# Minibinder variants against a DUF385 domain-containing protein

The binder covered a patch of strands and adjoining loops on its target, a DUF385 domain-containing protein. This surface combined exposed hydrophobic side chains with glutamates and asparagines. All structures and binding outcomes described here came from computational prediction, and none was measured.

Target sequence: MEIQDGTCRAVLVTTGRKSGKEHAVKIRVVIHKGKFYFSRRNPDSDWLKNALCNPNVMIEYQGNIIAGTALLVNDQELCKKISQLKYSDKRSEESRIVLEVNPCE

Starting sequence of the 80-residue minibinder: MPRKWELAFRNVARSKVLQIRRSRKLSQGVKRRLVRIIRRMLRRILKKYAIGATKRQLYRALLRFMRDGRNLIQRALAAQ

Predicted starting complex, target first:
């Protein structure tokens, strides 16, 4: 399956860090060089904390089910690039926490 | 089960098999055993959810398979 770069909405499914139950949220995602990037200003978001606790995540994207592995992006230039790909206004310059999801091969 | 779900399960299994085979810490005997276990887990999932599985059941099964595969590999690494 070829995954096209771009910005769209997808369902991110994580495992609840306290409950152990699935947690699904439909949010905007940036697809860049075959990887999925989720960003948030607020570090207290449940999906972010869940994915950092259990990196096995799942994405429902355009009718496809994609399993993947999440990690926090520590590269400031990449974080800035993702914000620039996500937004065309002043938000492109704002600091955000970025989660990278690498699809399973 | 729908083909998109079958492909998702098969992709997870392939990813775990590749991870096992690429390991520099696991012996060849352990690698063979772990690959057999992963493939057996996949077969059981595909059979169990072949007909009538809900979307929620399939989501939970996929996440559980990912977790169980990860834990299997981690336990093997810790045992050496």
């Amino acid at each position: 399956m070829e995954i096209q770069d771009g910005t769209c909405r997808a369902v991110l499914v994580t495992t609840g860090r306290k409950s152990g139950k699935e947690h699904a949220v439909k949010i905007r995602v940036v697809i860049h060089k075959g990887k999925f990037y989720f960003s948030r200003r607020n570090p207290d978001s449940d999906w972010l904390k869940n994915a950092l606790c259990n990196p096995n995540v799942m994405i429902e994207y355009q009718g496809n089910i994609i399993a993947g592995t999440a990690l926090l992006v520590n590269d400031q230039e990449l974080c800035k690039k993702i914000s620039q790909l996500k937004y065309s206004d002043k938000r492109s310059e704002e600091s955000r926490i970025v989660l990278e999801v690498n699809p399973c091969e | 089960m729908p083909r998109k779900w079958e492909l998702a399960f098969r992709n997870v299994a392939r990813s775990k098999v590749l991870q096992i085979r690429r390991s520099r810490k696991l012996s060849q005997g352990v690698k063979r055993r772990l690959v057999r276990i992963i493939r057996r887990m996949l077969r059981r999932i595909l059979k169990k959810y072949a007909i009538g599985a809900t979307k929620r059941q399939l989501y939970r099964a996929l996440l559980r398979f990912m977790r169980d595969g990860r834990n299997l590999i981690q336990r093997a690494l810790a045992a050496q």

Binder helix 1 ran past target Met58 and Ile65 to the terminal residues Cys104 and Glu105. Helix 3 covered target Val13, Glu22, Asn56 to Met58, Glu60, Ala67 and Gly68. Each variant was made from, and compared with, the template, meaning the best design up to that point.

## 1. Ala8 to Leu

Binder Ala8, in helix 1, rested against target Ile65 and was changed to Leu. The result was a large predicted loss. The variant could not be placed reliably on the target, which suggested that there was room here for a methyl group but not for a larger, branched side chain.

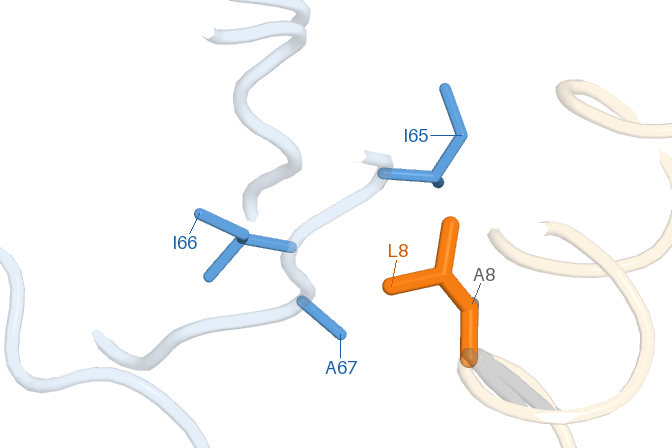
Ala8 to Leu, overlaid on the template pose near target Ile65, Ile66 and Ala67, with the old side chain gray, the new one orange and target residues blue. Each close-up shows one of several predicted models, with close polar atoms joined by dashes; a bond that most other predictions lack is treated as absent in the text.

## 2. Leu62 to Tyr

Tyr replaced binder Leu62, a helix 3 residue that lay against target Met58 and Ala67. Predicted binding was greatly reduced, and no dependable binding arrangement emerged. The long, rigid aromatic side chain probably fitted poorly in a space that suited leucine.

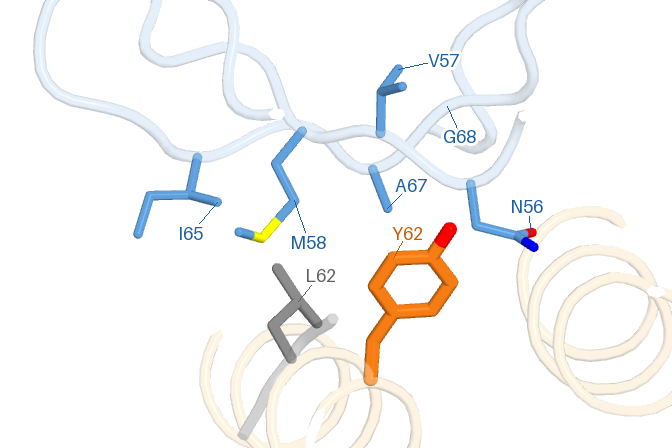
Leu62 to Tyr, with target Met58, Ile65, Ala67 and their neighbors.

## 3. Asn11 to His

Binder Asn11, in helix 1, only grazed target Cys104 and Glu105. With His in its place, predicted affinity decreased. The binder adopted a different pose, in which His11 contacted target Asn56, Val57, Ala67 and Gly68 and hydrogen-bonded to the backbone of Val57 and Gly68. These new contacts apparently did not make up for leaving the original arrangement.

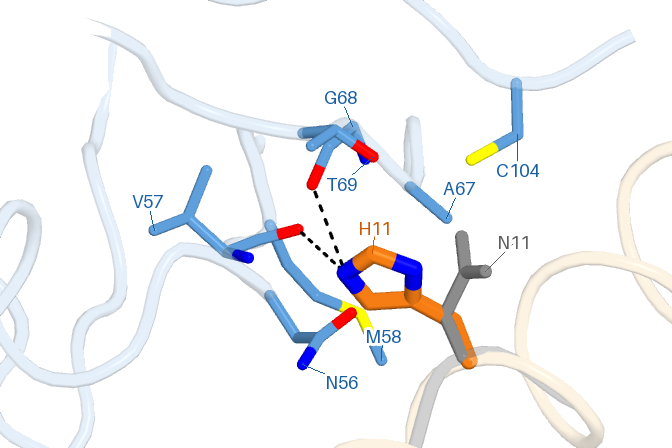
Asn11 to His near target Asn56, Val57, Ala67 and Gly68, with the template binder overlaid on the new pose.

## 4. Tyr59 to Asn

In helix 3, binder Tyr59 touched target Val13 and Met58 and hydrogen-bonded to Glu60. Changing it to Asn brought a large predicted loss and left the binder's placement uncertain. A short, polar amide was probably a poor substitute for the ring's nonpolar surface over the strands.

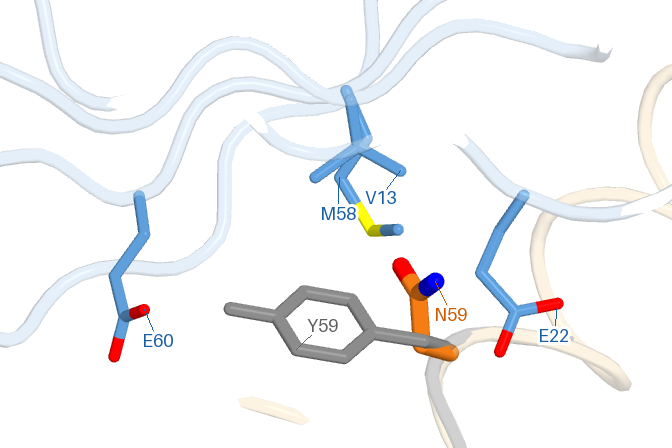
Tyr59 to Asn, overlaid on the template pose beside target Val13, Glu22, Met58 and Glu60.

## 5. Trp5 to Gly

This edit put Gly in place of binder Trp5, which reached from helix 1 onto target Met58 and Ile65. Predicted affinity decreased sharply, with no convincing complex. Removing the indole likely uncovered the hydrophobic patch, and glycine's flexibility may also have weakened the helix.

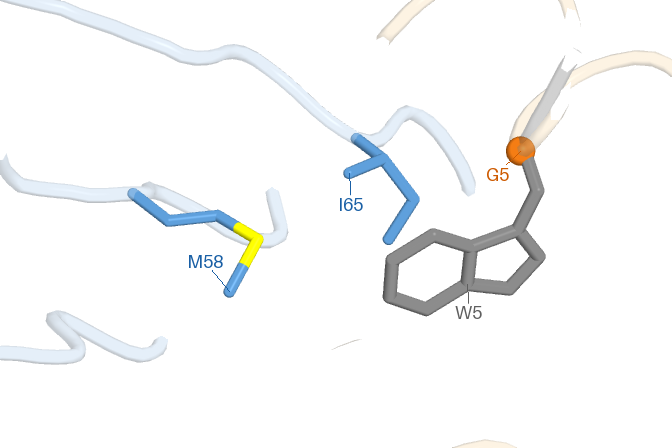
Trp5 to Gly, overlaid on the template pose beside target Met58 and Ile65.

## 6. Lys55 to Met

Binder Lys55, in helix 3, formed a salt bridge with target Glu60. When it became Met, predicted binding was reduced, and the pose was too uncertain to assign contacts. Methionine has much of lysine's length but no charge, so the missing ion pair was a plausible cause.

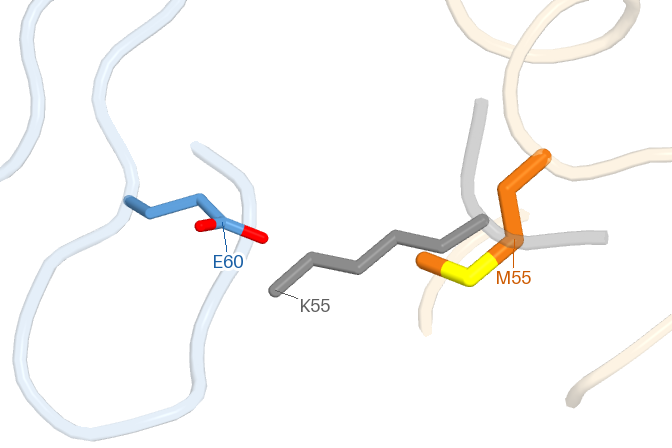
Lys55 to Met, shown with target Glu60.

## 7. Val12 to Met

Met was substituted for binder Val12, which made only marginal contact from helix 1 with target Ala67 and Cys104. A large predicted loss followed, and the binder had no well-defined position. Light contact need not mean spare room, and the longer side chain may have crowded the interface.

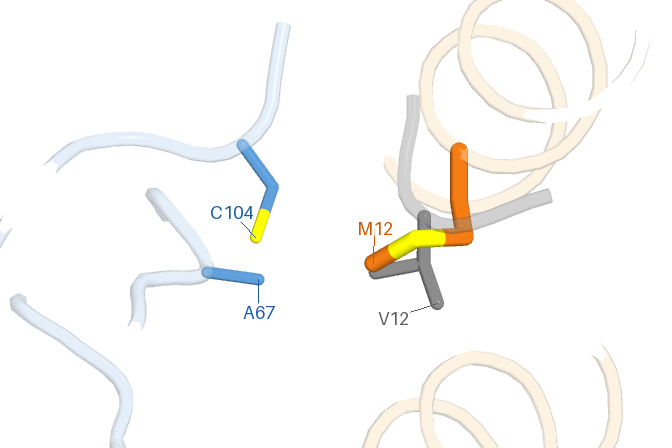
Val12 to Met, shown with target Ala67 and Cys104.

## 8. Arg56 to Trp

Binder Arg56, a helix 3 residue salt-bridged to target Glu22, was changed to Trp. Predicted affinity decreased. The indole lay against target Gly20, Lys21 and Glu22, while binder Ser15 lost its contact with target Cys104. The broader packing seemed insufficient to repay the loss of the charge pair and the disturbance at helix 1.

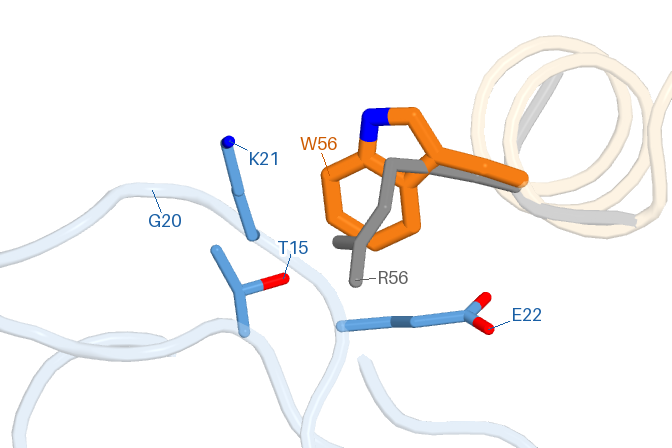
Arg56 to Trp near target Thr15, Gly20, Lys21 and Glu22, with the template binder overlaid on the new pose.

## 9. Leu62 to Glu

Here binder Leu62, seated on target Met58 and Ala67, became Glu. The predicted loss was large, and no reliable pose was obtained. Burying a carboxylate against nonpolar groups was probably costly. Together with the Tyr variant, this suggested that both shape and hydrophobicity mattered at this position.

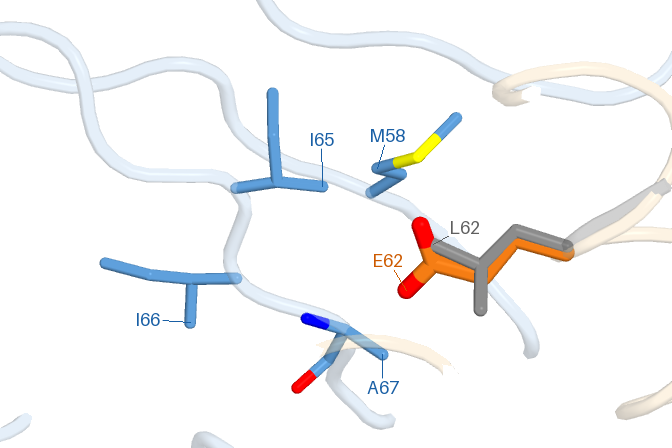
Leu62 to Glu, overlaid on the template pose beside target Met58, Ile65, Ile66 and Ala67.

## 10. Arg60 to His

Binder Arg60, in helix 3, leaned on target Glu22 and formed a salt bridge with it. Replacing it with His left predicted binding essentially unchanged. His60 touched and hydrogen-bonded to Glu22, perhaps standing in for the salt bridge, although binder Arg14 lost its hydrogen bond to the backbone of target Glu105. The starting design remained the template.

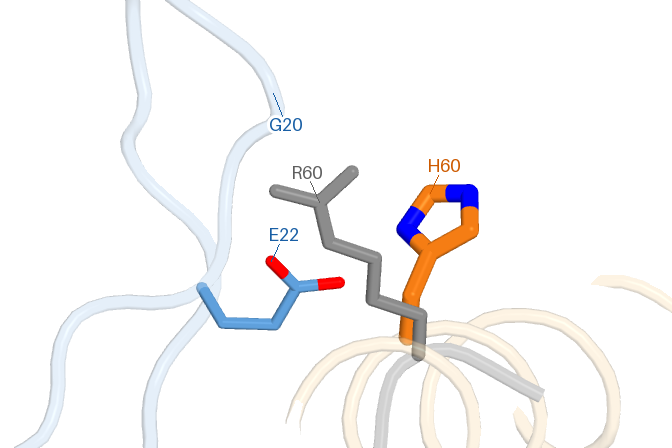
Arg60 to His, shown with target Gly20 and Glu22.

## 11. Asn11 to Gln

Binder Asn11, at the edge of contact with target Cys104 and Glu105, was changed to Gln. This produced a large predicted gain. Gln11 hydrogen-bonded to the backbone of Glu105, probably because an extra methylene brought the amide within reach. Elsewhere, binder Arg56 gained packing against target Glu22, and binder Met66 lost contact with target Gly68. This variant became the template.

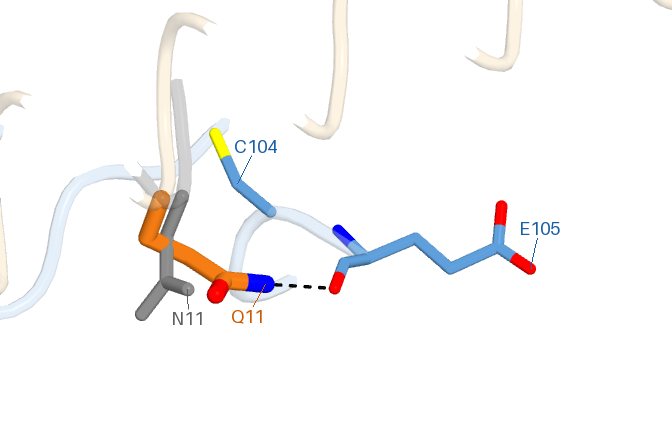
Asn11 to Gln, shown with target Cys104 and Glu105.

## 12. Arg67 to Gln

Gln replaced binder Arg67, a helix 3 residue that only brushed target Asn56. Predicted binding was improved. Gln67 hydrogen-bonded to target Asn54 and Asn56, suggesting that a shorter amide, able to both donate and accept hydrogen bonds, matched these asparagines better. The edit joined Gln11 in the template.

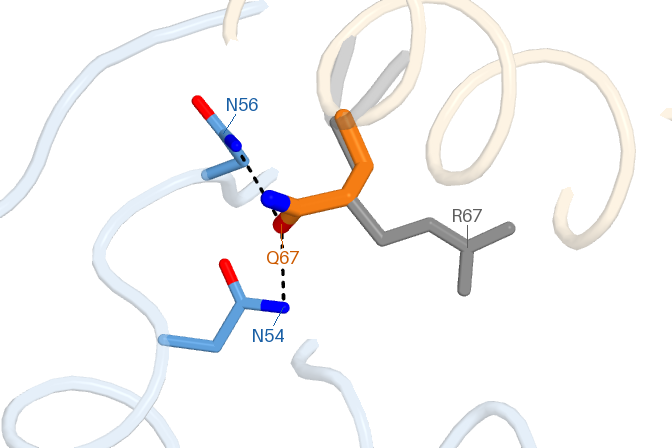
Arg67 to Gln, shown with target Asn54 and Asn56.

## 13. Gln11 to Phe

In the updated template, binder Gln11 hydrogen-bonded to the backbone of target Cys104. On changing it to Phe, predicted affinity decreased steeply, and the complex could not be modelled with confidence. The ring could not supply that hydrogen bond and may have been too bulky beside the end of the target chain. Gln11 was retained.

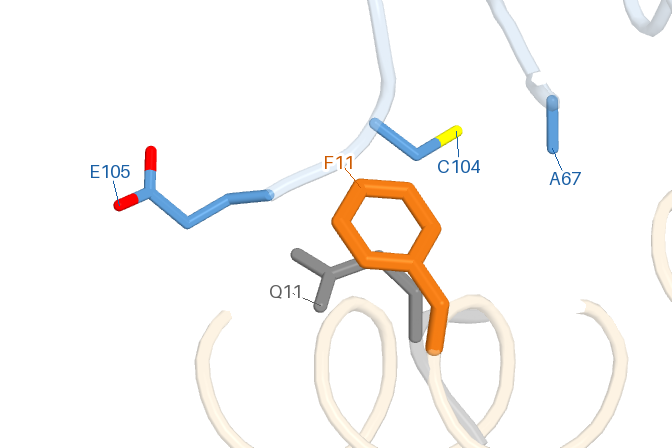
Gln11 to Phe, shown with target Ala67, Cys104 and Glu105.

## 14. Arg60 to Asn

Binder Arg60, still touching and salt-bridged to target Glu22, was changed to Asn. There was no clear predicted gain or loss. Asn60 stayed against Glu22 and hydrogen-bonded to both its side chain and its backbone. As with His, a polar contact seemed able to replace the charge pair. The template kept Arg60.

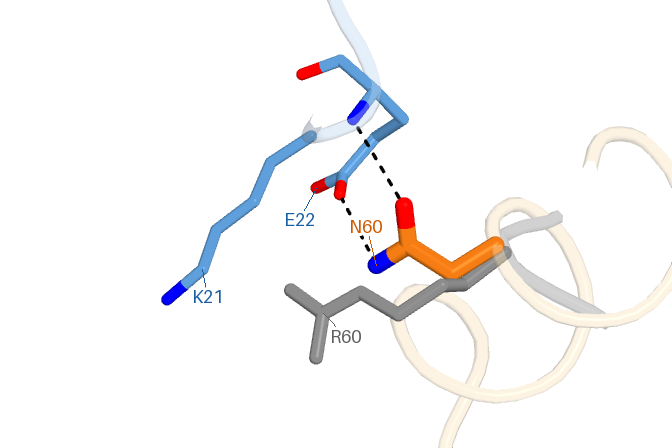
Arg60 to Asn, shown with target Lys21 and Glu22.

## 15. Ser15 to Asp

Asp took the place of binder Ser15, which sat in helix 1 against target Cys104. Predicted binding was strongly reduced. Asp15 still touched Cys104, but binder Gln11 lost its hydrogen bond to that residue's backbone. Also gone were the salt bridge from binder Arg22 to target Glu105 and the contact between binder Tyr59 and target Glu22. The added negative charge may have repelled the target's acidic end and shifted the interface.

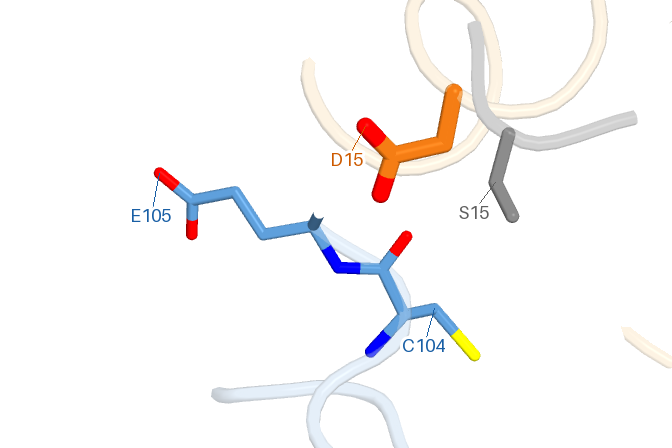
Ser15 to Asp, shown with target Cys104 and Glu105.

## 16. Tyr59 to Ile

In the template, binder Tyr59 contacted target Val13, Glu22 and Met58 and hydrogen-bonded to Glu60. With Ile there, predicted affinity increased. Ile59 kept only the packing against Glu22 and Met58. Binder Gln11 also gained contact with target Glu105, while binder Leu63 lost contact with target Glu22.

The contacts alone did not explain the gain. Set beside the Asn variant, it suggested that nonpolar packing mattered more here than the tyrosine's hydrogen bond. Ile59 was carried into the template.

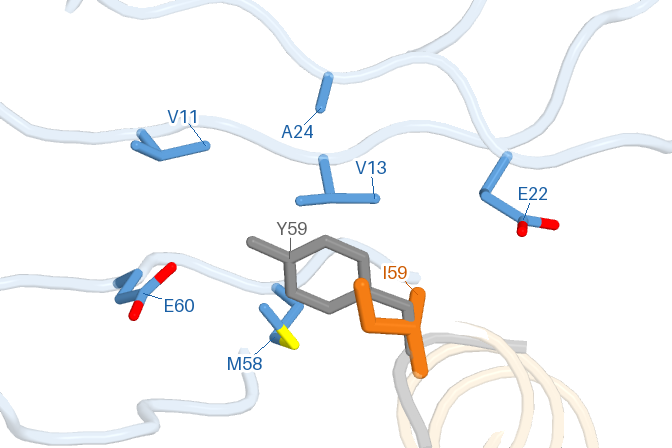
Tyr59 to Ile, with target Val13, Glu22, Met58, Glu60 and their neighbors.

## 17. Lys55 to Leu

Binder Lys55, the salt-bridge partner of target Glu60, was changed to Leu. The outcome was a large predicted loss. Leu55 made no consistent contact with the target, although binder Lys4 gained a hydrogen bond to the backbone of target Gly63. Since Met had also fared worse than Lys, the positive charge was probably what this position needed. The edit was not kept.

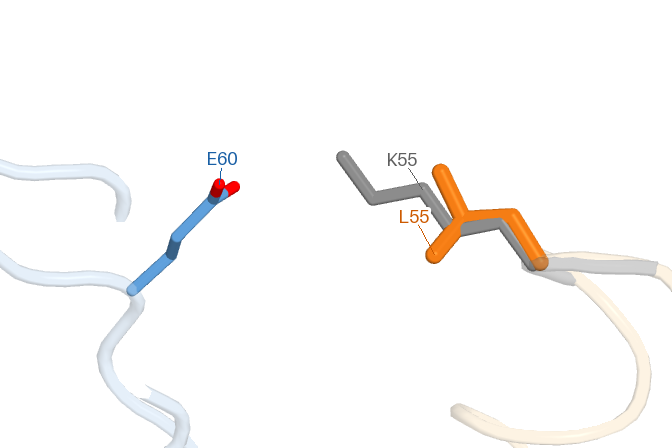
Lys55 to Leu, shown with target Glu60.

## The resulting design

The best design overall carried Asn11 to Gln, Tyr59 to Ile and Arg67 to Gln. Its predicted binding was greatly improved over the start, and its interface was modelled with confidence.

Final sequence: MPRKWELAFRQVARSKVLQIRRSRKLSQGVKRRLVRIIRRMLRRILKKYAIGATKRQLIRALLRFMQDGRNLIQRALAAQ

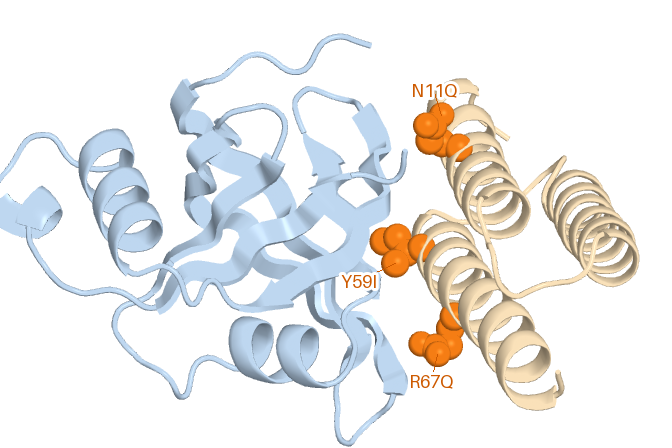
The final complex, with the target pale blue, the binder pale orange and the edited side chains Gln11, Ile59 and Gln67 as orange spheres.

## What this target wants from a binder

The predictions favored a closely fitted hydrophobic center over target Met58 and Ile65: a large Trp at binder position 5, a small Ala at 8, and aliphatic Ile and Leu at 59 and 62. Binder Leu63 and Met66 extended this surface but were not varied.

Around that center, they favored polar groups with suitable reach. Binder Gln11 met the backbone at the target's C-terminus, and binder Gln67 met target Asn56. Positive side chains were preferred at binder positions 55 and 56, opposite target Glu60 and Glu22. Position 60 was more tolerant, with Arg, His and Asn all keeping a polar contact to Glu22.

The predictions argued against extra bulk at binder positions 8, 12 and 62, rings at 11, and negative charge at 15 or 62. They also disfavored Gly at 5, a short polar residue at 59, and trading the salt bridges at 55 or 56 for hydrophobic side chains.